Antibody Fv design against a DRBM domain-containing protein from Fomitopsidaceae

Target sequence: MSTNQDNKPISHWRMELNNIVQKNKALGEVKWDKDYSPHGHQGPWTAVVRINGVEYGTGQGSSKDAAREVAAKMAYEEVVRRLRGE

Starting Fv: VH: QVQLQQSGAELMKPGASVKISCKATGYTFTDYDMAWVKQRPGHGLEWIGEIDPESGSTNYNEKFKGKATFTADTSSNTAYMQLSSLTSEDSAVYYCARISDQSDSFAYWGQGTTLTVSS VL: DIQMTQTTSSLSASLGDRVTISCRASQDVDYLLNWYQQKPDGTVKLLIYYGITLQSGVPSRFSGSGSGTDYSLTISNLEQEDIATYFCQQSDSSGSTFGGGTKLEIK

Predicted starting complex, target first:
């Protein structure tokens, strides 16, 4: 189970990603690619999040928000990994 | 520096149509959706809807379907909102706002355009 | 649709005070809640997003708190420039709803 820097179970990954990046400003700016769906507004949606231009996460979901949460979770875990020197 | 510059105040008669512009500078226009917001005197803010300037795709608040029409011109980095069949209920200040890709918050706002509809 | 309620429509406070403005959503918005400042001249500025995250360039005397359906904006050490109307907003990829606003005046 992933936890944030306060050792709580994480339930909103976009918020937690922004928090950890704000506390570690040397990582750079968080930026999202435009949401993509091959079927227009019906999904599935793909989201990609970058930090300082480098892809940190990608995700898919039935909605834009669901896809963004998956991508943010991956990015958060990658940030944690890099902060630990892994 | 991100800036949204809106067209000037409008005085219109009932039944007419008006087109309000929002020119964007300081960022890549097609990277962010643009929202439109209505504020009547003594009332709160109402989200009218939004446009993706890259695809032209729109999402309207049901209350404004048939009233508002959004377009975007990527050659001039300008978003437009047309309001049709004007009534006194359309008298308000109208804002454009750039939508954050992170939180769907409206991070940057235009200065507002006052529309007065009077007979 | 989600209803956003700011029960207090206006507030008076003194310079240096700590002020808290409340916002309630009709259903759980899971931190998809933002706070805005509208100055008397009509200028609108984002203060807080994701319920608690301070927007870049906003003074640290502003803070957001809450979860679920109940959120608050706190202004510590109130300053003259904080005369404004404050709005909460629920916003996601499908749409947006604003609270009715809380007008802050300084005695």
């Amino acid at each position: 189970m992933s936890t944030n820097q306060d050792n709580k179970p994480i339930s909103h990954w976009r918020m937690e990603l922004n928090n950890i990046v704000q506390k570690n400003k040397a990582l750079g700016e968080v930026k999202w690619d435009k949401d993509y769906s091959p079927h227009g507004h019906q999904g599935p949606w793909t989201a990609v999040v970058r930090i300082n231009g480098v892809e940190y996460g990608t995700g898919q979901g039935s909605s834009k928000d669901a896809a963004r949460e998956v991508a943010a979770k991956m990015a958060y875990e990658e940030v944690v990994r890099r902060l630990r020197g892994e | 520096q991100v800036q949204l510059q809106q067209s000037g105040a409008e005085l219109m008669k009932p039944g007419a149509s008006v087109k309000i512009s929002c020119k964007a500078t300081g960022y890549t226009f097609t990277d962010y959706d643009m929202a439109w917001v209505k504020q009547r005197p003594g009332h709160g803010l109402e989200w009218i809807g939004e446009i993706d300037p890259e695809s032209g795709s729109t999402n309207y608040n049901e209350k404004f379907k048939g009233k508002a029409t959004f377009t975007a011109d990527t050659s001039s980095n300008t978003a437009y909102m047309q309001l049709s069949s004007l009534t006194s209920e359309d008298s308000a200040v109208y804002y454009c706002a750039r939508i954050s890709d992170q939180s769907d918050s409206f991070a940057y706002w235009g200065q507002g355009t006052t529309l007065t509809v009077s007979s | 649709d989600i209803q956003m309620t700011q029960t207090t429509s206006s507030l008076s406070a003194s310079l240096g005070d700590r002020v808290t403005i409340s916002c309630r959503a009709s259903q759980d918005v899971d931190y998809l809640l933002n706070w805005y400042q509208q100055k008397p001249d009509g200028t609108v500025k984002l203060l807080i997003y994701y319920g608690i995250t301070l927007q870049s360039g906003v003074p640290s005397r502003f803070s957001g708190s809450g979860s679920g359906t109940d959120y608050s904006l706190t202004i510590s050490n109130l300053e003259q420039e904080d005369i404004a109307t404050y709005f909460c907003q629920q916003s996601d990829s499908s749409g947006s709803t604003f609270g009715g606003g809380t007008k802050l005046e300084i005695k």

The site on this DRBM domain-containing protein spans helical residues R14, M15, N18, Q22, K64, D65 and R68, strand residue W32, and loop residues S11, H12, D33, K34, D35 and H41. At the start, the heavy chain sets acidic side chains against K31, K34 and R68, while the light chain lays tyrosines over M15 and its neighbours and also reaches K64 and D65.

Antibody residues are labelled heavy or light and numbered sequentially along each chain; unlabelled residues belong to the target. All structures and binding effects here are model predictions, not experimental findings.

Round 1. Heavy D31->Y replaces a CDR-H1 aspartate that forms a salt bridge with K31. Predicted binding is about the same, so the starting design stays. The tyrosine only grazes K34, and the heavy D33 salt bridge to K34 and heavy D101 hydrogen bond to W32 also disappear. The charge pair with K31 seems dispensable.

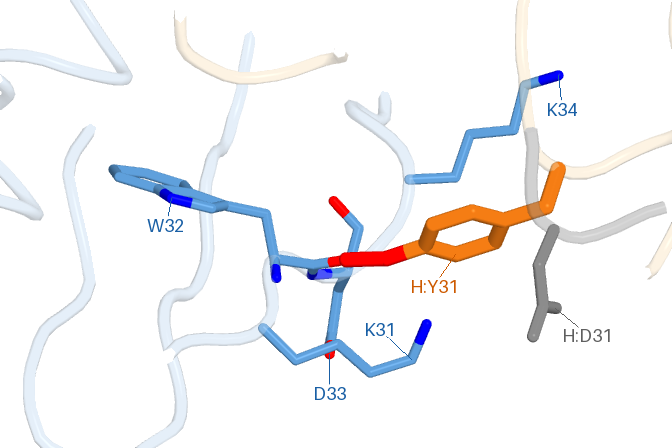
Heavy D31->Y near K31, W32, D33 and K34, with the old side chain gray, the new one orange and target residues blue. Only one of the repeated predictions is pictured each time, with dashes for its possible hydrogen bonds; the text goes by what most predictions agree on, which may be fewer bonds.

Round 2. Heavy Y32->F removes the hydroxyl from a ring that lies at the fringe of K31 and K34. The model predicts no real change in binding, and the mutation is not kept. Phenylalanine makes the same marginal contacts, suggesting that the hydroxyl adds little.

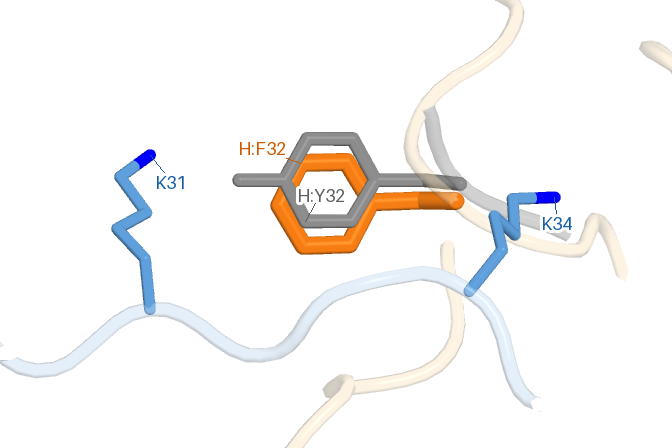
Heavy Y32->F beside K31 and K34.

Round 3. Heavy D104->E lengthens an acid that pairs with R68 close to the like-charged D65, and light Y50->D replaces a ring packed against R14, M15 and N18. Together they are predicted to impair binding and are dropped. Both new side chains barely reach the target, and heavy D101 loses its hold on W32. The lost salt bridge, the lost packing or both could be responsible.

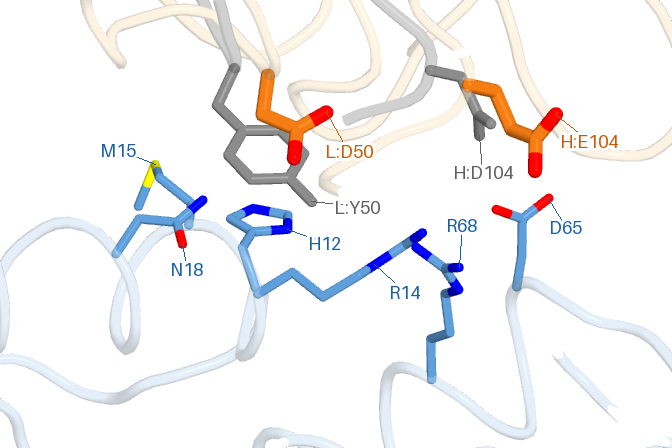
Light Y50->D and heavy D104->E with H12, R14, M15, N18, D65 and R68.

Round 4. Two CDR-L1 mutations come together: light Y31->N, where the tyrosine rests on H12 and M15, and light L32->F, where the leucine just brushes R14. Predicted binding is weaker, and neither is kept. The model cannot place this variant reliably, so there are no trustworthy contacts to explain the loss.

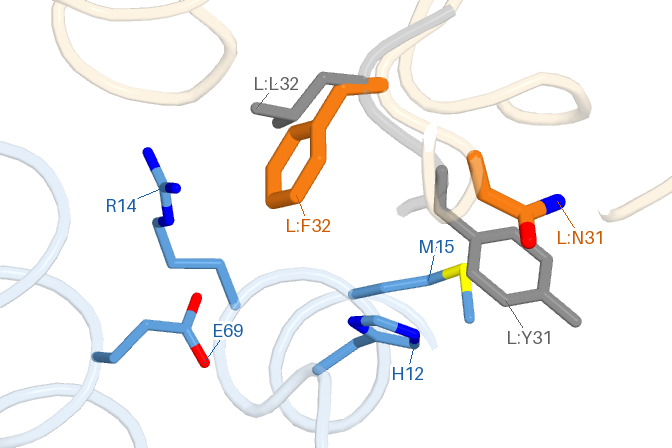
Light Y31->N and light L32->F with H12, R14, M15 and E69.

Round 5. Heavy D101->E extends a CDR-H3 aspartate that packs against W32 and hydrogen-bonds to its backbone. Predicted binding holds level, and the aspartate stays. The glutamate leaves W32 to pack on K34 and form a salt bridge and backbone hydrogen bond with R68, but it also approaches the negative D35. These changes may roughly cancel.

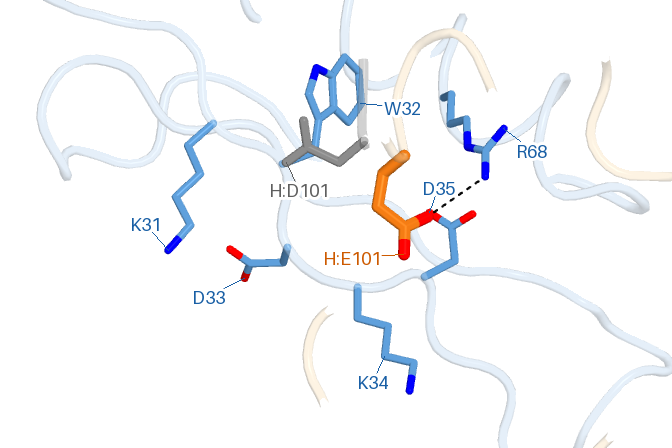
Heavy D101->E among W32, D33, K34, D35 and R68.

Round 6. Heavy Y32->E puts an acid in place of the ring that skims K31 and K34. The result is a predicted loss, and it is discarded. The glutamate forms no salt bridge with either lysine, and heavy D101 loses its hydrogen bond to W32. Since phenylalanine was tolerated, the ring may help support the heavy-chain loops.

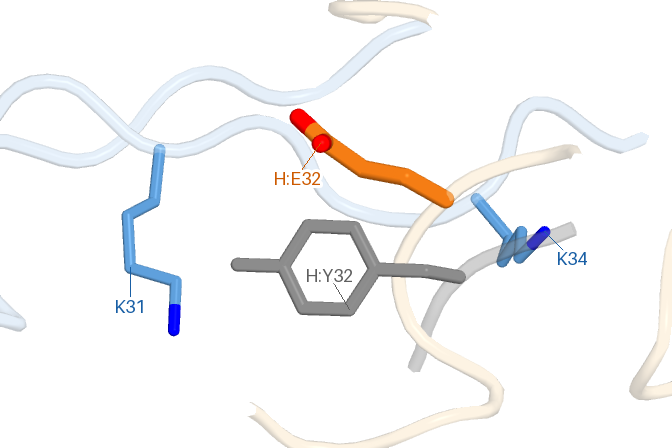
Heavy Y32->E beside K31 and K34.

Round 7. Heavy Q102->W replaces a glutamine that hydrogen-bonds to N18 and packs on W32. With it, light S93->Q replaces a serine that packs on K64 and hydrogen-bonds to D65 through both backbone and side chain. The pair is predicted to impair binding and is set aside. The tryptophan lies against R14, N18 and W32 and makes a backbone hydrogen bond to R14, while the new light-chain glutamine bonds only to the K64 backbone. Losing the D65 bonds or adding bulk to CDR-H3 might be the cost, but the two are not separated.

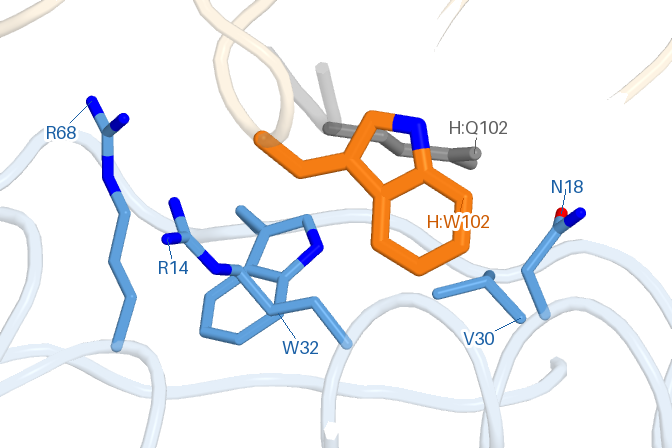
Heavy Q102->W with R14, N18, V30, W32 and R68.

Round 8. Light Y31->N, now on its own, removes the ring covering H12 and M15. Binding is predicted to be weaker, so the tyrosine remains. Asparagine still touches M15 but no longer H12, and a small polar side chain is probably a poor substitute for a broad aromatic face. This mutation could account for some of the loss in round 4.

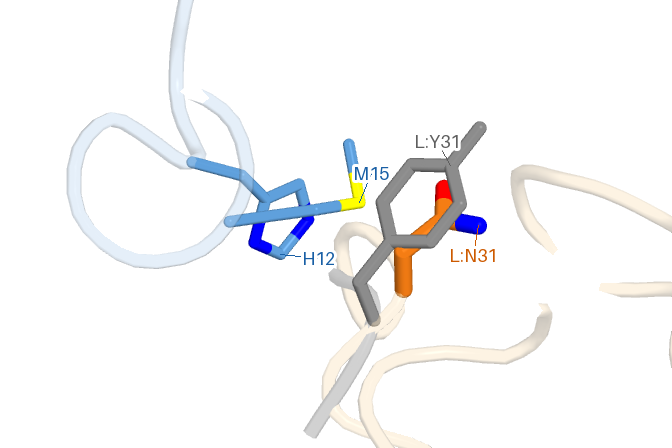
Light Y31->N next to H12 and M15.

Round 9. Light Y50->E swaps the ring on R14, M15 and N18 for an acid, while light D92->S removes a negative charge close to D65. The combination gives a predicted loss and is not kept. No dependable binding pose emerges. As in round 3, an acid at light 50 accompanies the loss, but a second mutation clouds the cause.

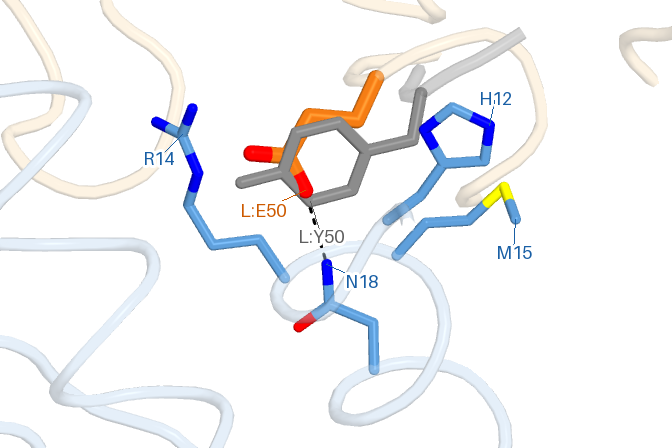
Light Y50->E with H12, R14, M15 and N18.

Round 10. Light Y50->P changes the same CDR-L2 tyrosine, over R14, M15 and N18, with no accompanying mutation. It is predicted to impair binding and is dropped. Proline makes only glancing contact with N18, and light I52 comes away from M15. This patch appears to need an aromatic ring, though proline may also distort the loop.

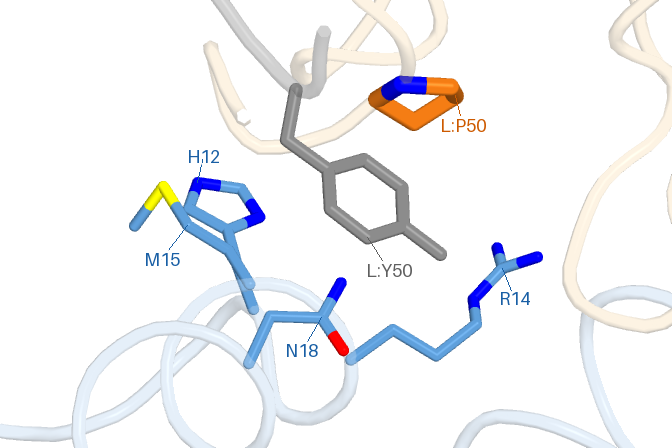
Light Y50->P with H12, R14, M15 and N18.

Round 11. Light Y31->M puts a flexible hydrophobic side chain where the tyrosine meets H12 and M15. Predicted binding is weaker, and the starting design remains the best so far. Methionine packs on both residues, so the contacts alone do not explain the loss. Taken with the asparagine result, it suggests that a flat, rigid ring fits best.

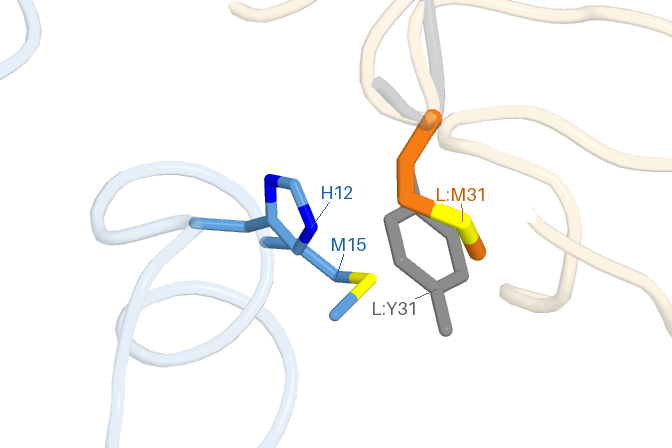
Light Y31->M next to H12 and M15.

Round 12. Light Y50->F takes the hydroxyl off the ring lying on R14, M15 and N18. This is predicted to improve binding, and the variant becomes the best design so far. Phenylalanine keeps the same packing partners. Elsewhere, light Y49 gains a hydrogen bond to Q22, and heavy D31 and heavy D52 pack against K31 and K34, respectively. The gain may come from a small resettling of the interface around the retained ring.

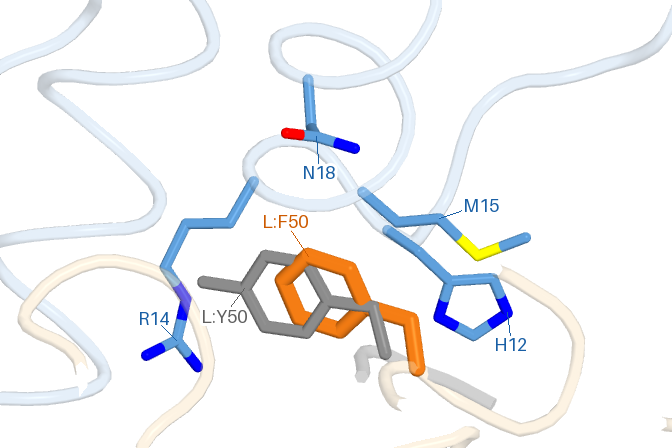
Light Y50->F with H12, R14, M15 and N18.

Round 13. Heavy Q102->G removes a side chain that, in the best design so far, packs on V30. Predicted binding is stronger, and the glycine is carried forward. Its backbone hydrogen-bonds to R14, while heavy D104 regains its salt bridge with R68, heavy D101 packs on D33 and heavy S57 meets H41. The salt bridges from heavy D31 to K31 and heavy D33 to K34 are lost. Glycine's small size and backbone freedom probably let CDR-H3 settle more comfortably.

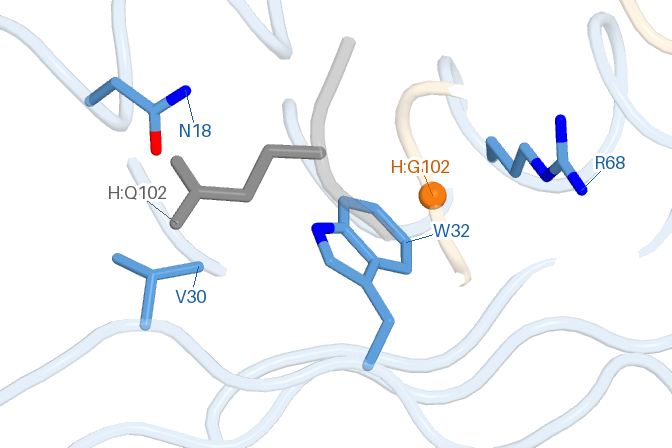
Heavy Q102->G with N18, V30, W32 and R68.

Round 14. Light F50->Y restores the hydroxyl to a ring that now packs on R14 and M15. Predicted binding is essentially unchanged, so phenylalanine stays. The tyrosine reaches N18 as well, but light T53 loses its packing there. With glycine at heavy 102, either ring seems to serve, so the advantage seen in round 12 apparently depends on context.

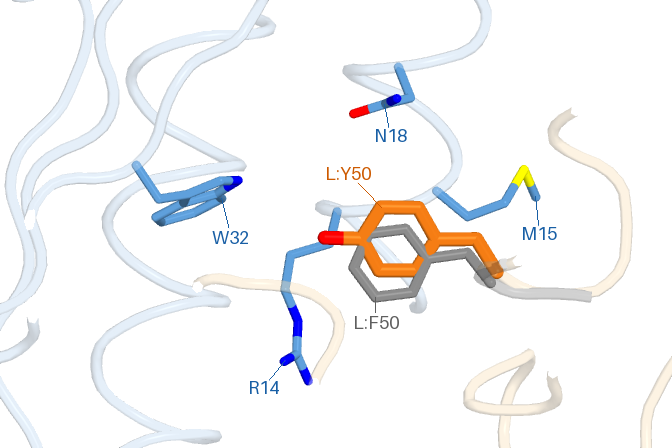
Light F50->Y with R14, M15, N18 and W32.

Round 15. Heavy S57->R replaces a CDR-H2 serine that packs against H41 and hydrogen-bonds to it. There is no clear predicted gain or loss, and the serine is retained. Arginine keeps the packing without the hydrogen bond, which suggests a tolerant position.

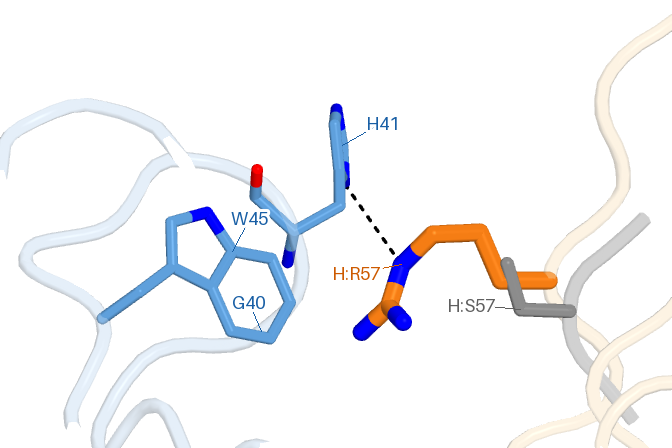
Heavy S57->R near G40, H41 and W45.

Round 16. Heavy G102->N adds a side chain to the glycine whose backbone bonds to R14. The mutation is predicted to impair binding and is dropped. Asparagine hydrogen-bonds to W32 instead, and heavy D101 gains hydrogen bonds to W32 and R68. However, the packing of heavy D101 on D33 and light T53 on N18 goes, and heavy D33 replaces heavy E54 in pairing with K34. As with glutamine, a side chain here seems to disturb the fit, even when it brings new hydrogen bonds.

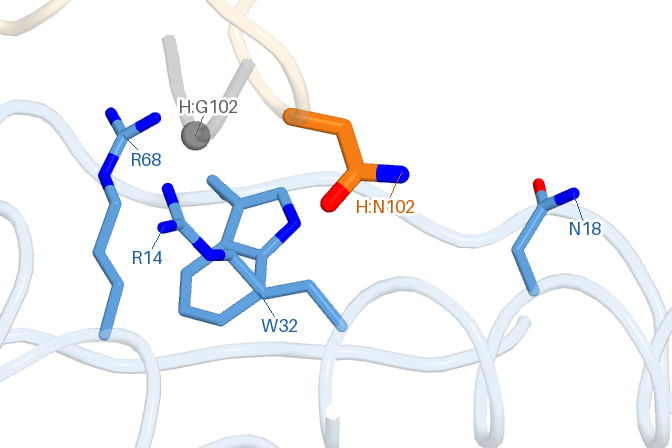
Heavy G102->N with R14, N18, W32 and R68.

Round 17. Light F50->Y, on the ring over R14 and M15, is combined with light T53->S, which trims a methyl group from a threonine packed on N18. The result is a predicted gain, and both are kept. The tyrosine extends its packing to N18, and both light S53 and the framework residue light Y49 hydrogen-bond to N18, although heavy D101 moves near the like-charged D35. Because the tyrosine alone was neutral in round 14, the serine probably makes the difference, perhaps by leaving room for these polar contacts. Whether it needs the tyrosine is untested.

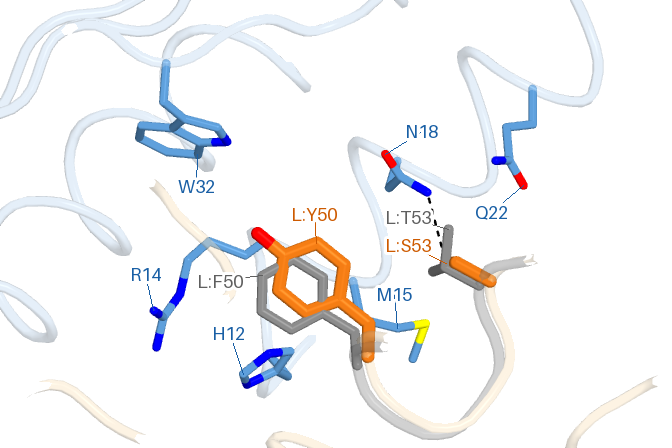
Light F50->Y and light T53->S with H12, R14, M15, N18, Q22 and W32.

The round 17 design is the best overall, with far stronger predicted binding than the start and a confidently modelled interface. With light 50 back to tyrosine, its only net mutations are heavy Q102->G and light T53->S.

Final Fv: VH: QVQLQQSGAELMKPGASVKISCKATGYTFTDYDMAWVKQRPGHGLEWIGEIDPESGSTNYNEKFKGKATFTADTSSNTAYMQLSSLTSEDSAVYYCARISDGSDSFAYWGQGTTLTVSS VL: DIQMTQTTSSLSASLGDRVTISCRASQDVDYLLNWYQQKPDGTVKLLIYYGISLQSGVPSRFSGSGSGTDYSLTISNLEQEDIATYFCQQSDSSGSTFGGGTKLEIK

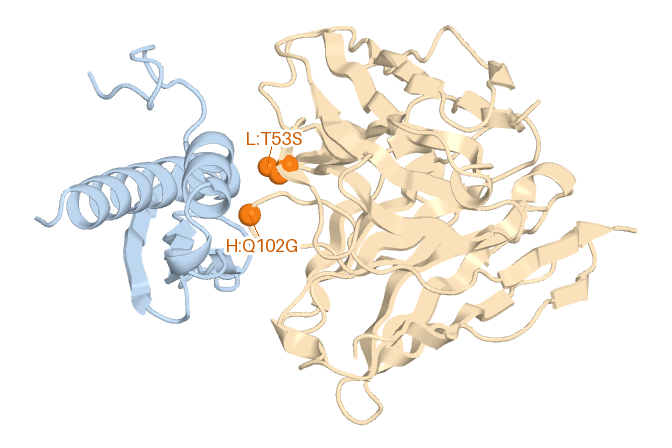
The whole final complex, with the target pale blue, the antibody pale orange and the side chains that differ from the start as orange spheres.

For this target, the predictions favor aromatic cover over the patch around M15: tyrosine at light 31 against H12 and M15, and tyrosine or phenylalanine at light 50 against R14, M15 and N18. They favor serine at light 53, which joins light Y49 in hydrogen bonding to N18, and glycine at heavy 102, whose backbone meets R14.

In the final model, acids face the target's basic residues: heavy D52 and heavy E54 at K34, heavy D33 at K64 and heavy D104 at R68. Light D30 hydrogen-bonds to H12 and light S93 to D65. None of these positions was mutated alone, so their individual importance is uncertain. Heavy 31, heavy 57 and heavy 101 each tolerated the substitution tried.

The predictions argue against giving up the ring at light 31, light 50 or heavy 32, and against restoring a side chain at heavy 102. A nearby lysine or arginine is not reason enough to trade a ring for an acid, since every variant that did so had weaker predicted binding.